# An antibody Fv against a helical face of ribosomal protein bS20

The binder covered a helical surface of the bacterial small ribosomal subunit protein bS20. A hydrophobic patch lay between acidic side chains on one side and a basic stretch on the other.

Target sequence: MANTKSAKKSISIYERNRTRNRHYRTTMRSSVSKFLEVLESTSNPEEARAALHHTQKVIALSVSKGVIKKQTSERKVSRLYKHFNRKFSTAGKQAD

Starting Fv: VH: EVQLVESGGGLVQPGGSLRLSCAASGFTLDDVVIHWVRQAPGKGLEWVASIFSDLDLIYYADSVKGRFTISADTSKNTAYLQMNSLRAEDTAVYYCARREFFTGMDYWGQGTLVTVSS VL: DIQMTQSPSSLSASVGDRVTITCRASQSVYDRLAWYQQKPGKAPKLLIYSVSTLQSGVPSRFSGSRSGTDFTLTISSLQPEDFATYYCQQYGVSPVTFGQGTKVEIK

Here is the predicted structure of the unmutated complex.
């Protein structure tokens, strides 16, 4: 049993850090998943853009907290825009 | 032409492991969601796991979480389902299927049988 | 996870009959609802997606509709090749889920 102050403190620090990083990764993945659900369900590009913008902020926060690298975040954002543009750039090309 | 081919099924004892493969041709694996869907003998379709490699999204059914791992190797255009700690209730035909956004699961493999029995 | 409840579990009908199968979602899945046909020993075949859009090559006797969270597959004039099991499936909310199936038998 961990009843020394040093052992309890070390366990607590590891648990807090692991929980914090898992939280940011989970929040980012949930935001990406929600963006894709909105993108698939809406015909309104402004609604989809709002979800995209929110997801970009969540990804940026994960970079600032050191959970993912900046290069990784740039790739994720680029891929989010790829999916957005597939739906709304194609729809925007259609005749009046 | 679009094809999905499953392999790796067989007979295994409870607690054992198997690795299923889903080889894709005619499309880029990371452009779609790949699903594993199973069907126990005489039963309906049950979703098992999904992977969207493009955005690093992976989902599992509660019944398989912690035991099954879905993955993809884009250089081989192949998805995998690693099945550990197999149970009798995992006995089923396992299909892989693809889904592009804004459509249903339009292409399915023919399935591979997994039998978990003493 | 969203539950998809199909009814009936099975039905028998004659060639030429109009057949209706329903599927209820436990919450909104928007218009992201698909129907599949499965014959014994075969993989499922996509019939309809987005509630009412026929997949290429699917006969026009198949149609789909929606009222709120209730979805309907209709076969306007049942043919001998239509005996099969039919599944609904939602893809509007992750993860995707299937209904339990409806077996259609020809009298």
């Amino acid at each position: 049993m961990a009843n020394t102050k040093s052992a309890k403190k070390s366990i607590s620090i590891y648990e807090r850090n692991r929980t914090r990083n898992r939280h940011y990764r989970t929040t980012m993945r949930s935001s990406v998943s929600k963006f894709l659900e909105v993108l698939e369900s809406t015909s309104n590009p402004e609604e989809a853009r709002a979800a995209l913008h929110h997801t970009q902020k969540v990804i940026a926060l994960s970079v600032s907290k050191g959970v993912i690298k900046k290069q990784t975040s740039e790739r994720k954002v680029s891929r989010l825009y790829k999916h957005f543009n597939r739906k709304f750039s194609t729809a925007g090309k259609q005749a009046d | 032409e679009v094809q999905l081919v499953e392999s790796g099924g067989g007979l295994v004892q409870p607690g054992g492991s198997l690795r299923l493969s889903c080889a894709a041709s005619g499309f880029t694996l990371d452009d779609v969601v790949i699903h594993w869907v199973r069907q126990a003998p005489g039963k309906g379709l049950e979703w098992v796991a999904s992977i969207f490699s493009d955005l690093d999204l992976i989902y599992y059914a509660d019944s398989v979480k912690g035991r099954f791992t879905i993955s993809a190797d884009t250089s081989k255009n192949t998805a995998y389902l690693q099945m550990n700690s197999l149970r009798a209730e995992d006995t089923a035909v396992y299909y892989c299927a693809r889904r592009e956004f804004f459509t249903g699961m339009d292409y399915w493999g023919q399935g591979t049988l997994v039998t978990v029995s003493s | 996870d969203i539950q998809m409840t199909q009814s009936p579990s099975s039905l028998s009908a004659s060639v030429g009959d109009r057949v209706t199968i329903t599927c209820r979602a436990s919450q909104s899945v928007y218009d992201r609802l698909a129907w599949y046909q499965q014959k014994p020993g075969k993989a499922p075949k996509l019939l309809i997606y987005s509630v009412s859009t026929l997949q290429s090559g699917v006969p026009s006797r198949f149609s789909g509709s929606r009222s709120g969270t209730d979805f309907t597959l209709t076969i306007s004039s049942l043919q001998p090749e239509d005996f099969a099991t039919y599944y609904c499936q939602q893809y509007g909310v992750s993860p995707v889920t299937f209904g339990q199936g409806t077996k259609v038998e020809i009298k």

Residues were numbered sequentially along each chain, without an antibody numbering scheme. All structures were computed, and each effect reflects a prediction model's rating of the interface rather than a measurement.

Initially, heavy-chain CDR-H2 covered target Val32, Leu36 and Leu80 and the basic residues beside them. CDR-H3 and the light chain met the target around Glu37 and Glu40. Each mutant was built on and compared with the template, the best design up to that point.

## CDR-H2 and CDR-H3 across the helices

Heavy-chain D54E with light-chain G92A left predicted affinity about unchanged, and the template was kept. Like the aspartate, Glu54 formed salt bridges with target Arg79 and Lys82 and a hydrogen bond with His83, although the backbone hydrogen bond to Arg79 disappeared. Ala92, like the glycine, only grazed the target, and light-chain Tyr91 lost contact with target Glu40.

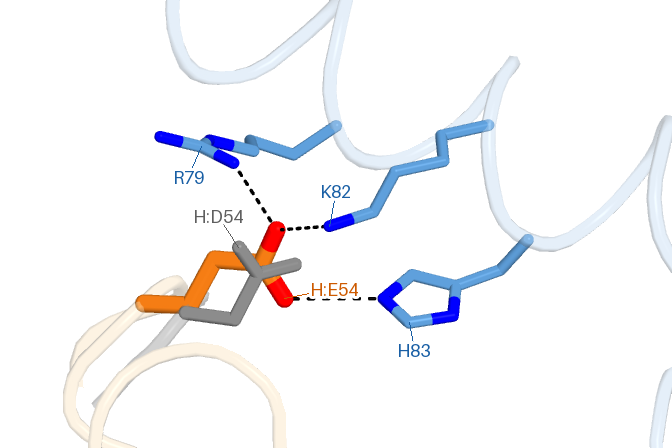
Heavy-chain D54E beside target Arg79, Lys82 and His83, with the old side chain gray, the new one orange and target residues blue. The close-ups each come from a single predicted structure, whose polar contacts are dashed; some don't hold up in repeat predictions, and the text doesn't count them.

The heavy-chain R99P and F102Y mutant came out far behind in the prediction and had no reliable pose. In the template, Arg99 formed a salt bridge with target Glu40, while Phe102 lay against Glu40 and Lys87. Proline cannot supply that charge and may distort the loop, but the two mutations were not separated.

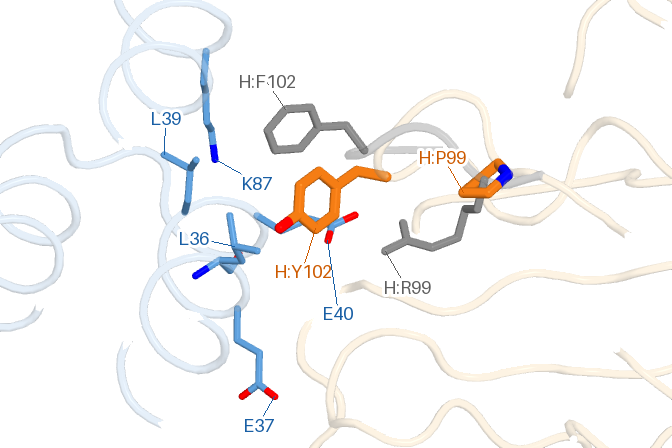
Heavy-chain F102Y and R99P, overlaid on the template pose, near target Leu36, Glu40 and Lys87.

Heavy-chain S53Q with D56Y was inferior by the score, and its placement was also uncertain. Ser53 had made no stable contact, whereas Asp56 had paired with target Lys76. Removing that acid was a plausible cause.

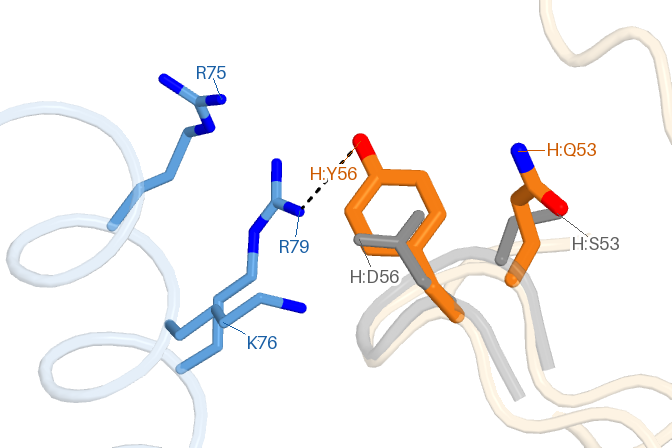
Heavy-chain D56Y and S53Q near target Arg75, Lys76 and Arg79.

With heavy-chain D54T and L55Y, binding was predicted to be much weaker. No dependable pose emerged. Threonine could not reproduce the salt bridges of Asp54, and tyrosine replaced a leucine nestled among target Val32, Leu36, Arg79, Leu80 and His83. Either change could have contributed.

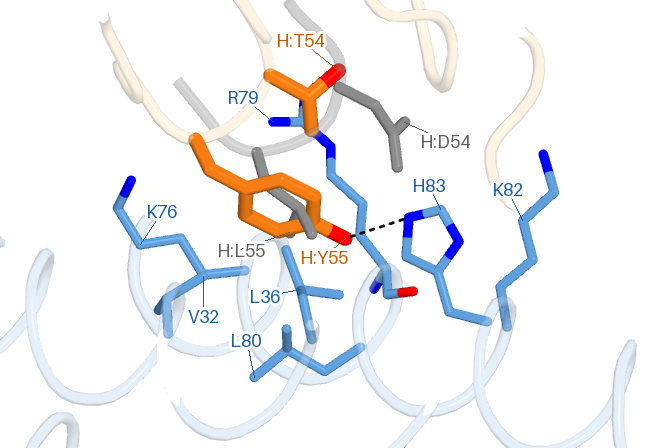
Heavy-chain L55Y and D54T with target Val32, Leu36, Arg79, Leu80, Lys82 and His83.

## CDR-L3 at the acidic edge

Light-chain V93R was expected to enhance affinity, and this mutant became the template. Valine had scarcely reached target Glu37, whereas arginine packed against it. A long, positive side chain probably suited this acidic spot, although no salt bridge appeared in this model. Light-chain Arg32 also moved close to the like-charged target Lys87.

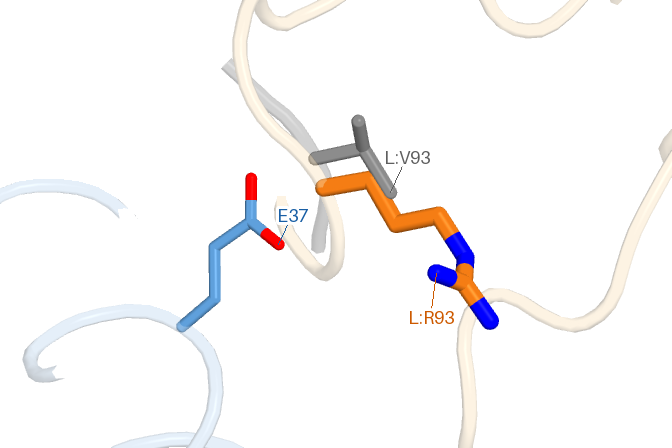
Light-chain V93R beside target Glu37.

Light-chain G92F came out behind in the prediction and was set aside. The ring rested on target Glu37, which glycine had hardly touched. However, light-chain Ser94 lost its backbone hydrogen bond to Glu37 and Tyr91 lost its contact with Glu40, suggesting that the added bulk disturbed the loop in this template.

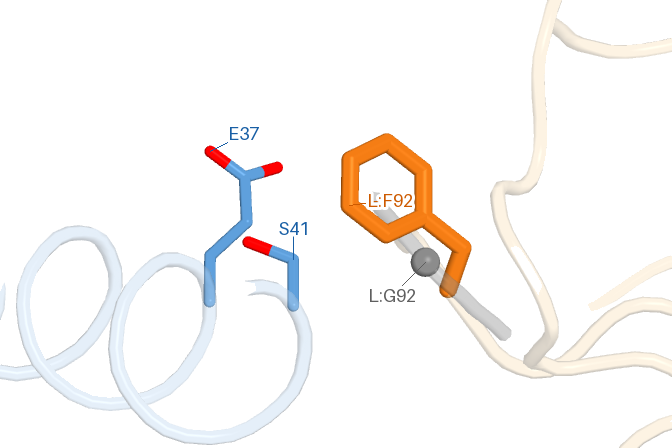
Light-chain G92F with target Glu37 and Ser41.

## The hydrophobic patch and its borders

The heavy-chain L55M mutant was predicted to bind more weakly. Methionine retained the leucine's contacts with target Val32, Arg79 and Leu80 but missed Leu36 and His83. Nearby, heavy-chain Asp54 lost its Lys82 salt bridge and backbone hydrogen bond to Arg79, and Leu57 left Val32. The flexible, unbranched side chain seemed to fill the patch less well.

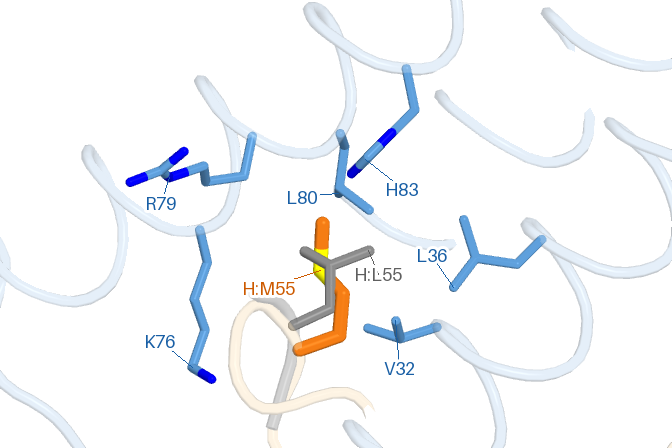
Heavy-chain L55M among target Val32, Leu36, Arg79, Leu80 and His83.

Heavy-chain D54E with F101L proved superior by the score, and both mutations entered the template. Glu54 kept the hydrogen bonds and the salt bridge to target Lys82, but not the salt bridge to Arg79. Position 101 shifted from target Leu36 to His83 while staying on Glu40, and light-chain Arg32 gained contact with Ser41. The earlier neutral mutant containing D54E hinted that the smaller Leu101 mattered, but neither mutation was tested alone.

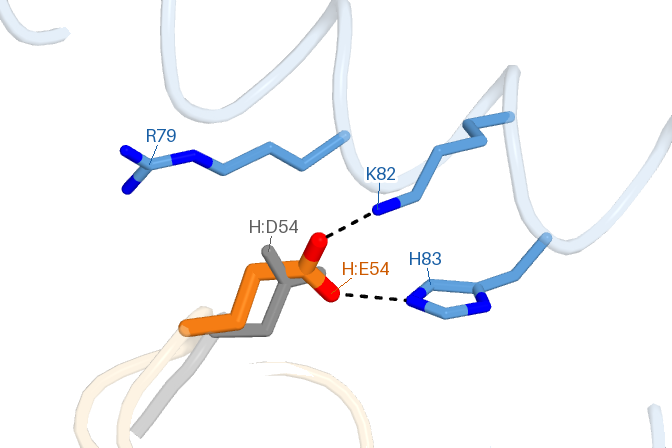
Heavy-chain D54E with target Arg79, Lys82 and His83.

Combining heavy-chain F102S with light-chain S94G was expected to reduce affinity sharply. Both positions kept their backbone hydrogen bonds, to target Glu40 and Glu37 respectively. Serine, however, lost all the packing that Phe102 had made on Leu39, Glu40 and Lys87. That was the likelier cause, although glycine may also have loosened CDR-L3.

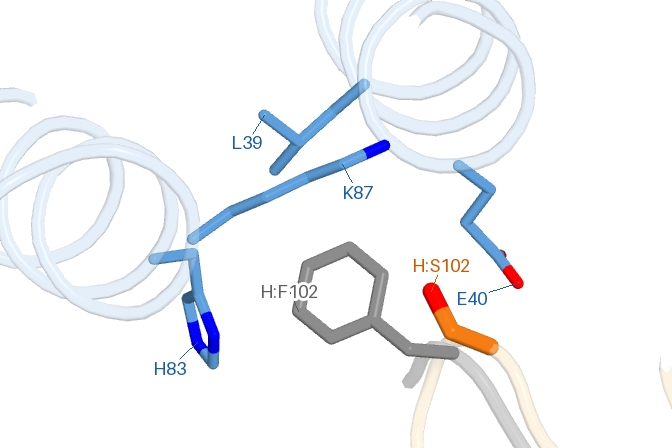
Heavy-chain F102S near target Leu39, Glu40, His83 and Lys87.

Heavy-chain L55Y with light-chain R32M scored about level with the template and was not adopted. Tyr55 still covered target Val32, Leu36 and Leu80 but left Arg79. Met32 kept the packing on Glu40 and Ser41 without the arginine's hydrogen bond to the Glu40 backbone. Polar contacts were reshuffled: heavy-chain Glu54 exchanged target Lys82 for Arg75, and Asp30 paired with Arg79. Tyrosine could thus be accommodated here, which cast suspicion on D54T in the earlier pairing.

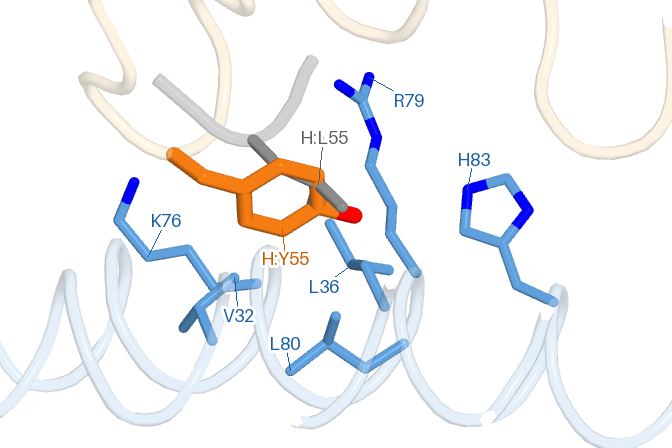
Heavy-chain L55Y among target Val32, Leu36, Arg79 and Leu80.

The heavy-chain L101V and F102V mutant was far inferior by the score and could not be placed with confidence. Two short valines probably could not span the surface from target Leu39 and Glu40 to His83 and Lys87, which leucine and phenylalanine had covered together.

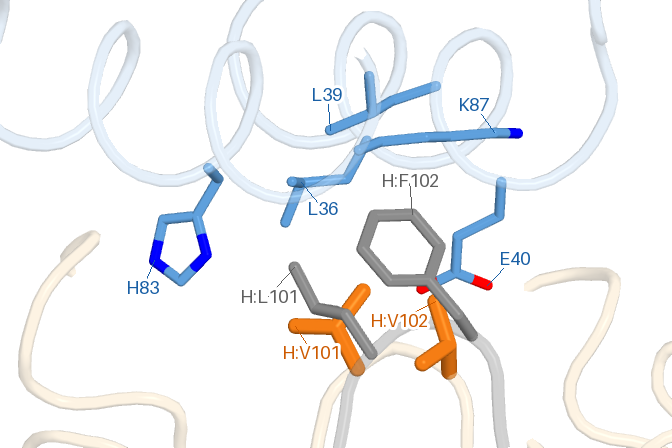
Heavy-chain F102V and L101V near target Leu39, Glu40, His83 and Lys87.

## CDR-H1 and CDR-L3 on the flanks

Heavy-chain D30F with light-chain G92F was predicted to bind more tightly, and both mutations were carried forward. Asp30 had lacked a lasting contact, whereas Phe30 lay against target Arg79, a side chain well suited to aromatic partners. Phe92 reached target Glu37 and Ser41, and light-chain Arg32 gained a salt bridge with Glu40. These gains apparently outweighed the loss of the light-chain Ser94 hydrogen bond and of a salt bridge between heavy-chain Asp31 and target Arg86. Since G92F alone had been unfavorable in an earlier template, the benefit may have come from Phe30 or from the changed surroundings.

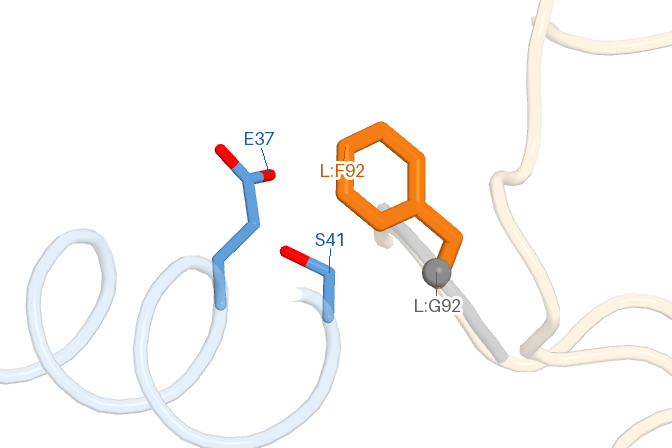
Light-chain G92F beside target Glu37 and Ser41.

## Heavy-chain side chains around Leu36, His83 and Lys87

Heavy-chain D56E with F102E fell behind the template in the prediction. Glu56 preserved the aspartate's salt bridge to target Lys76 and backbone hydrogen bond to Arg29. Glu102 gained a salt bridge with Lys87, but it gave up the ring's packing on Leu39, Glu40 and Arg86 and placed a negative charge near Glu40. The new ion pair apparently did not offset these costs.

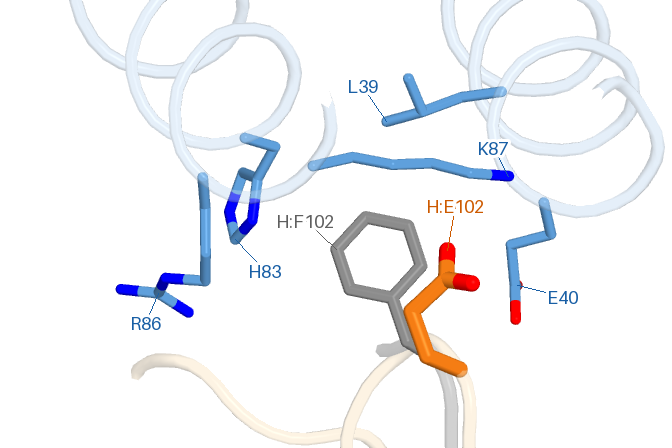
Heavy-chain F102E with target Leu39, Glu40, Arg86 and Lys87.

A large drop in affinity was expected for heavy-chain L55A with L101F, which yielded no trustworthy pose. Phe101 had been compatible with the earlier templates. The more probable cause was therefore alanine, which is too small to cover target Val32, Leu36 and Leu80 as leucine had.

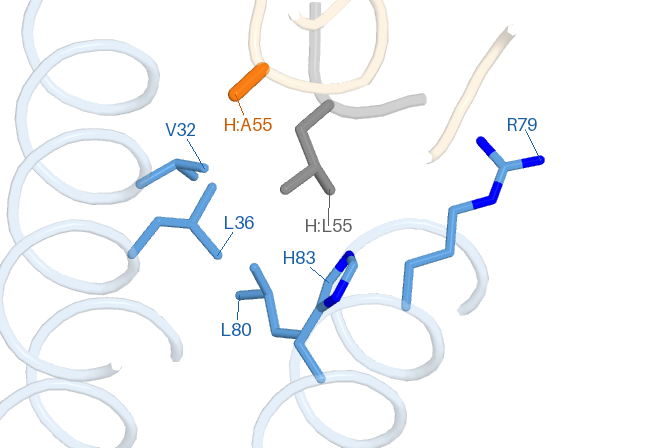
Heavy-chain L55A near target Val32, Leu36, Arg79 and Leu80.

Heavy-chain L55F alone made little difference to the score, so leucine was retained. The ring kept all the leucine's partners and added target His83. In exchange, heavy-chain Glu54 lost its Lys82 salt bridge and backbone hydrogen bond to Arg79, and Leu57 lost Val32. The extra coverage seemed to be cancelled by these losses.

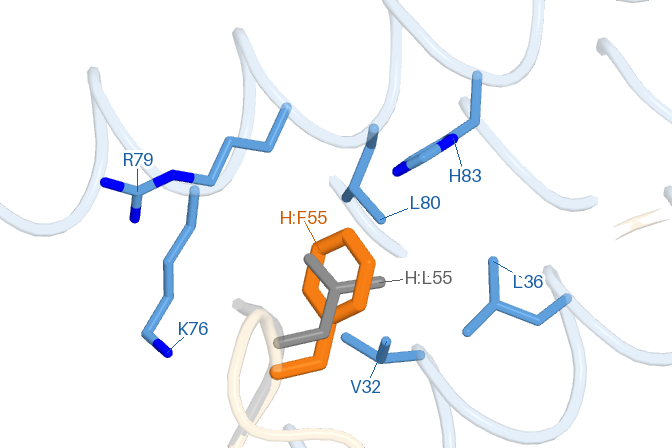
Heavy-chain L55F among target Val32, Leu36, Arg79, Leu80 and His83.

When heavy-chain L55F was paired with L101N, the mutant was predicted to bind far more weakly. Because L55F alone had been neutral in the same template, the loss pointed to asparagine. Asn101 hydrogen-bonded to target His83 but no longer packed on Glu40, and heavy-chain Glu54 lost its packing on His83. A polar amide appeared to be a poor substitute for nonpolar bulk here.

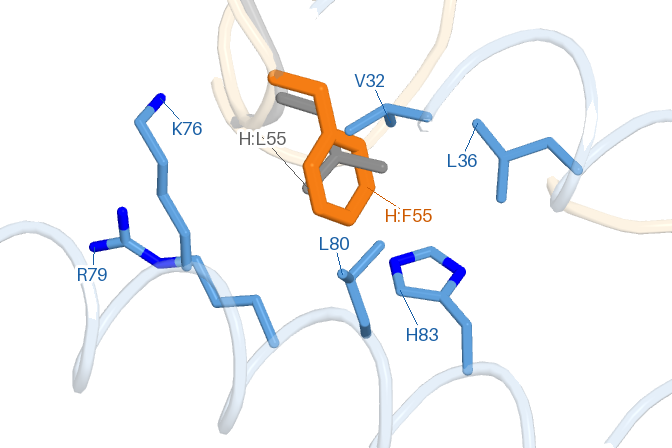
Heavy-chain L55F, from the mutant also carrying L101N, with target Val32, Leu36, Leu80 and His83.

## The assembled interface

The best design carried heavy-chain D30F, D54E and F101L with light-chain G92F and V93R. It came out far ahead of the starting Fv in the prediction, with a confidently modelled interface. In this model, light-chain Arg93 formed a salt bridge with target Glu37, while also lying near the like-charged Lys34.

Final Fv: VH: EVQLVESGGGLVQPGGSLRLSCAASGFTLFDVVIHWVRQAPGKGLEWVASIFSELDLIYYADSVKGRFTISADTSKNTAYLQMNSLRAEDTAVYYCARRELFTGMDYWGQGTLVTVSS VL: DIQMTQSPSSLSASVGDRVTITCRASQSVYDRLAWYQQKPGKAPKLLIYSVSTLQSGVPSRFSGSRSGTDFTLTISSLQPEDFATYYCQQYFRSPVTFGQGTKVEIK

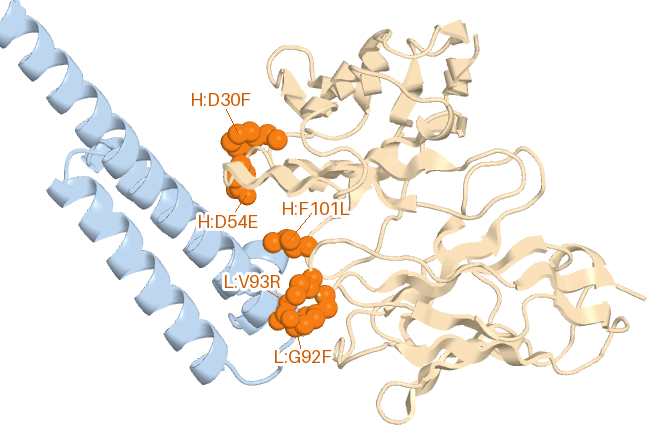
The final complex, with the target pale blue, the binder pale orange and side chains differing from the start shown as orange spheres.

## What the predictions favored

The predictions favored a nonpolar heavy-chain core. Position 55 needed enough bulk to cover target Val32, Leu36 and Leu80: leucine served, aromatic rings offered no gain, and methionine was inferior. Position 101 suited leucine or phenylalanine. Position 102 did best as phenylalanine across target Leu39, Glu40 and Lys87, although its replacements were all tested alongside other mutations.

Around that core, the favored designs matched the target's charges. Acids at heavy-chain 54 and 56 faced target Lys82 and Lys76, while arginines at heavy-chain 99 and light-chain 93 faced Glu40 and Glu37. Phenylalanines at heavy-chain 30 and light-chain 92 helped as a pair, although the latter was unfavorable alone in an earlier template.

The changes to avoid, judging mostly from double mutants, were small or polar side chains at heavy-chain 101 and 102, alanine at 55, and removal of the charges at 54, 56 or 99. An added hydrogen bond or salt bridge did not make up for lost CDR-H3 packing in these models.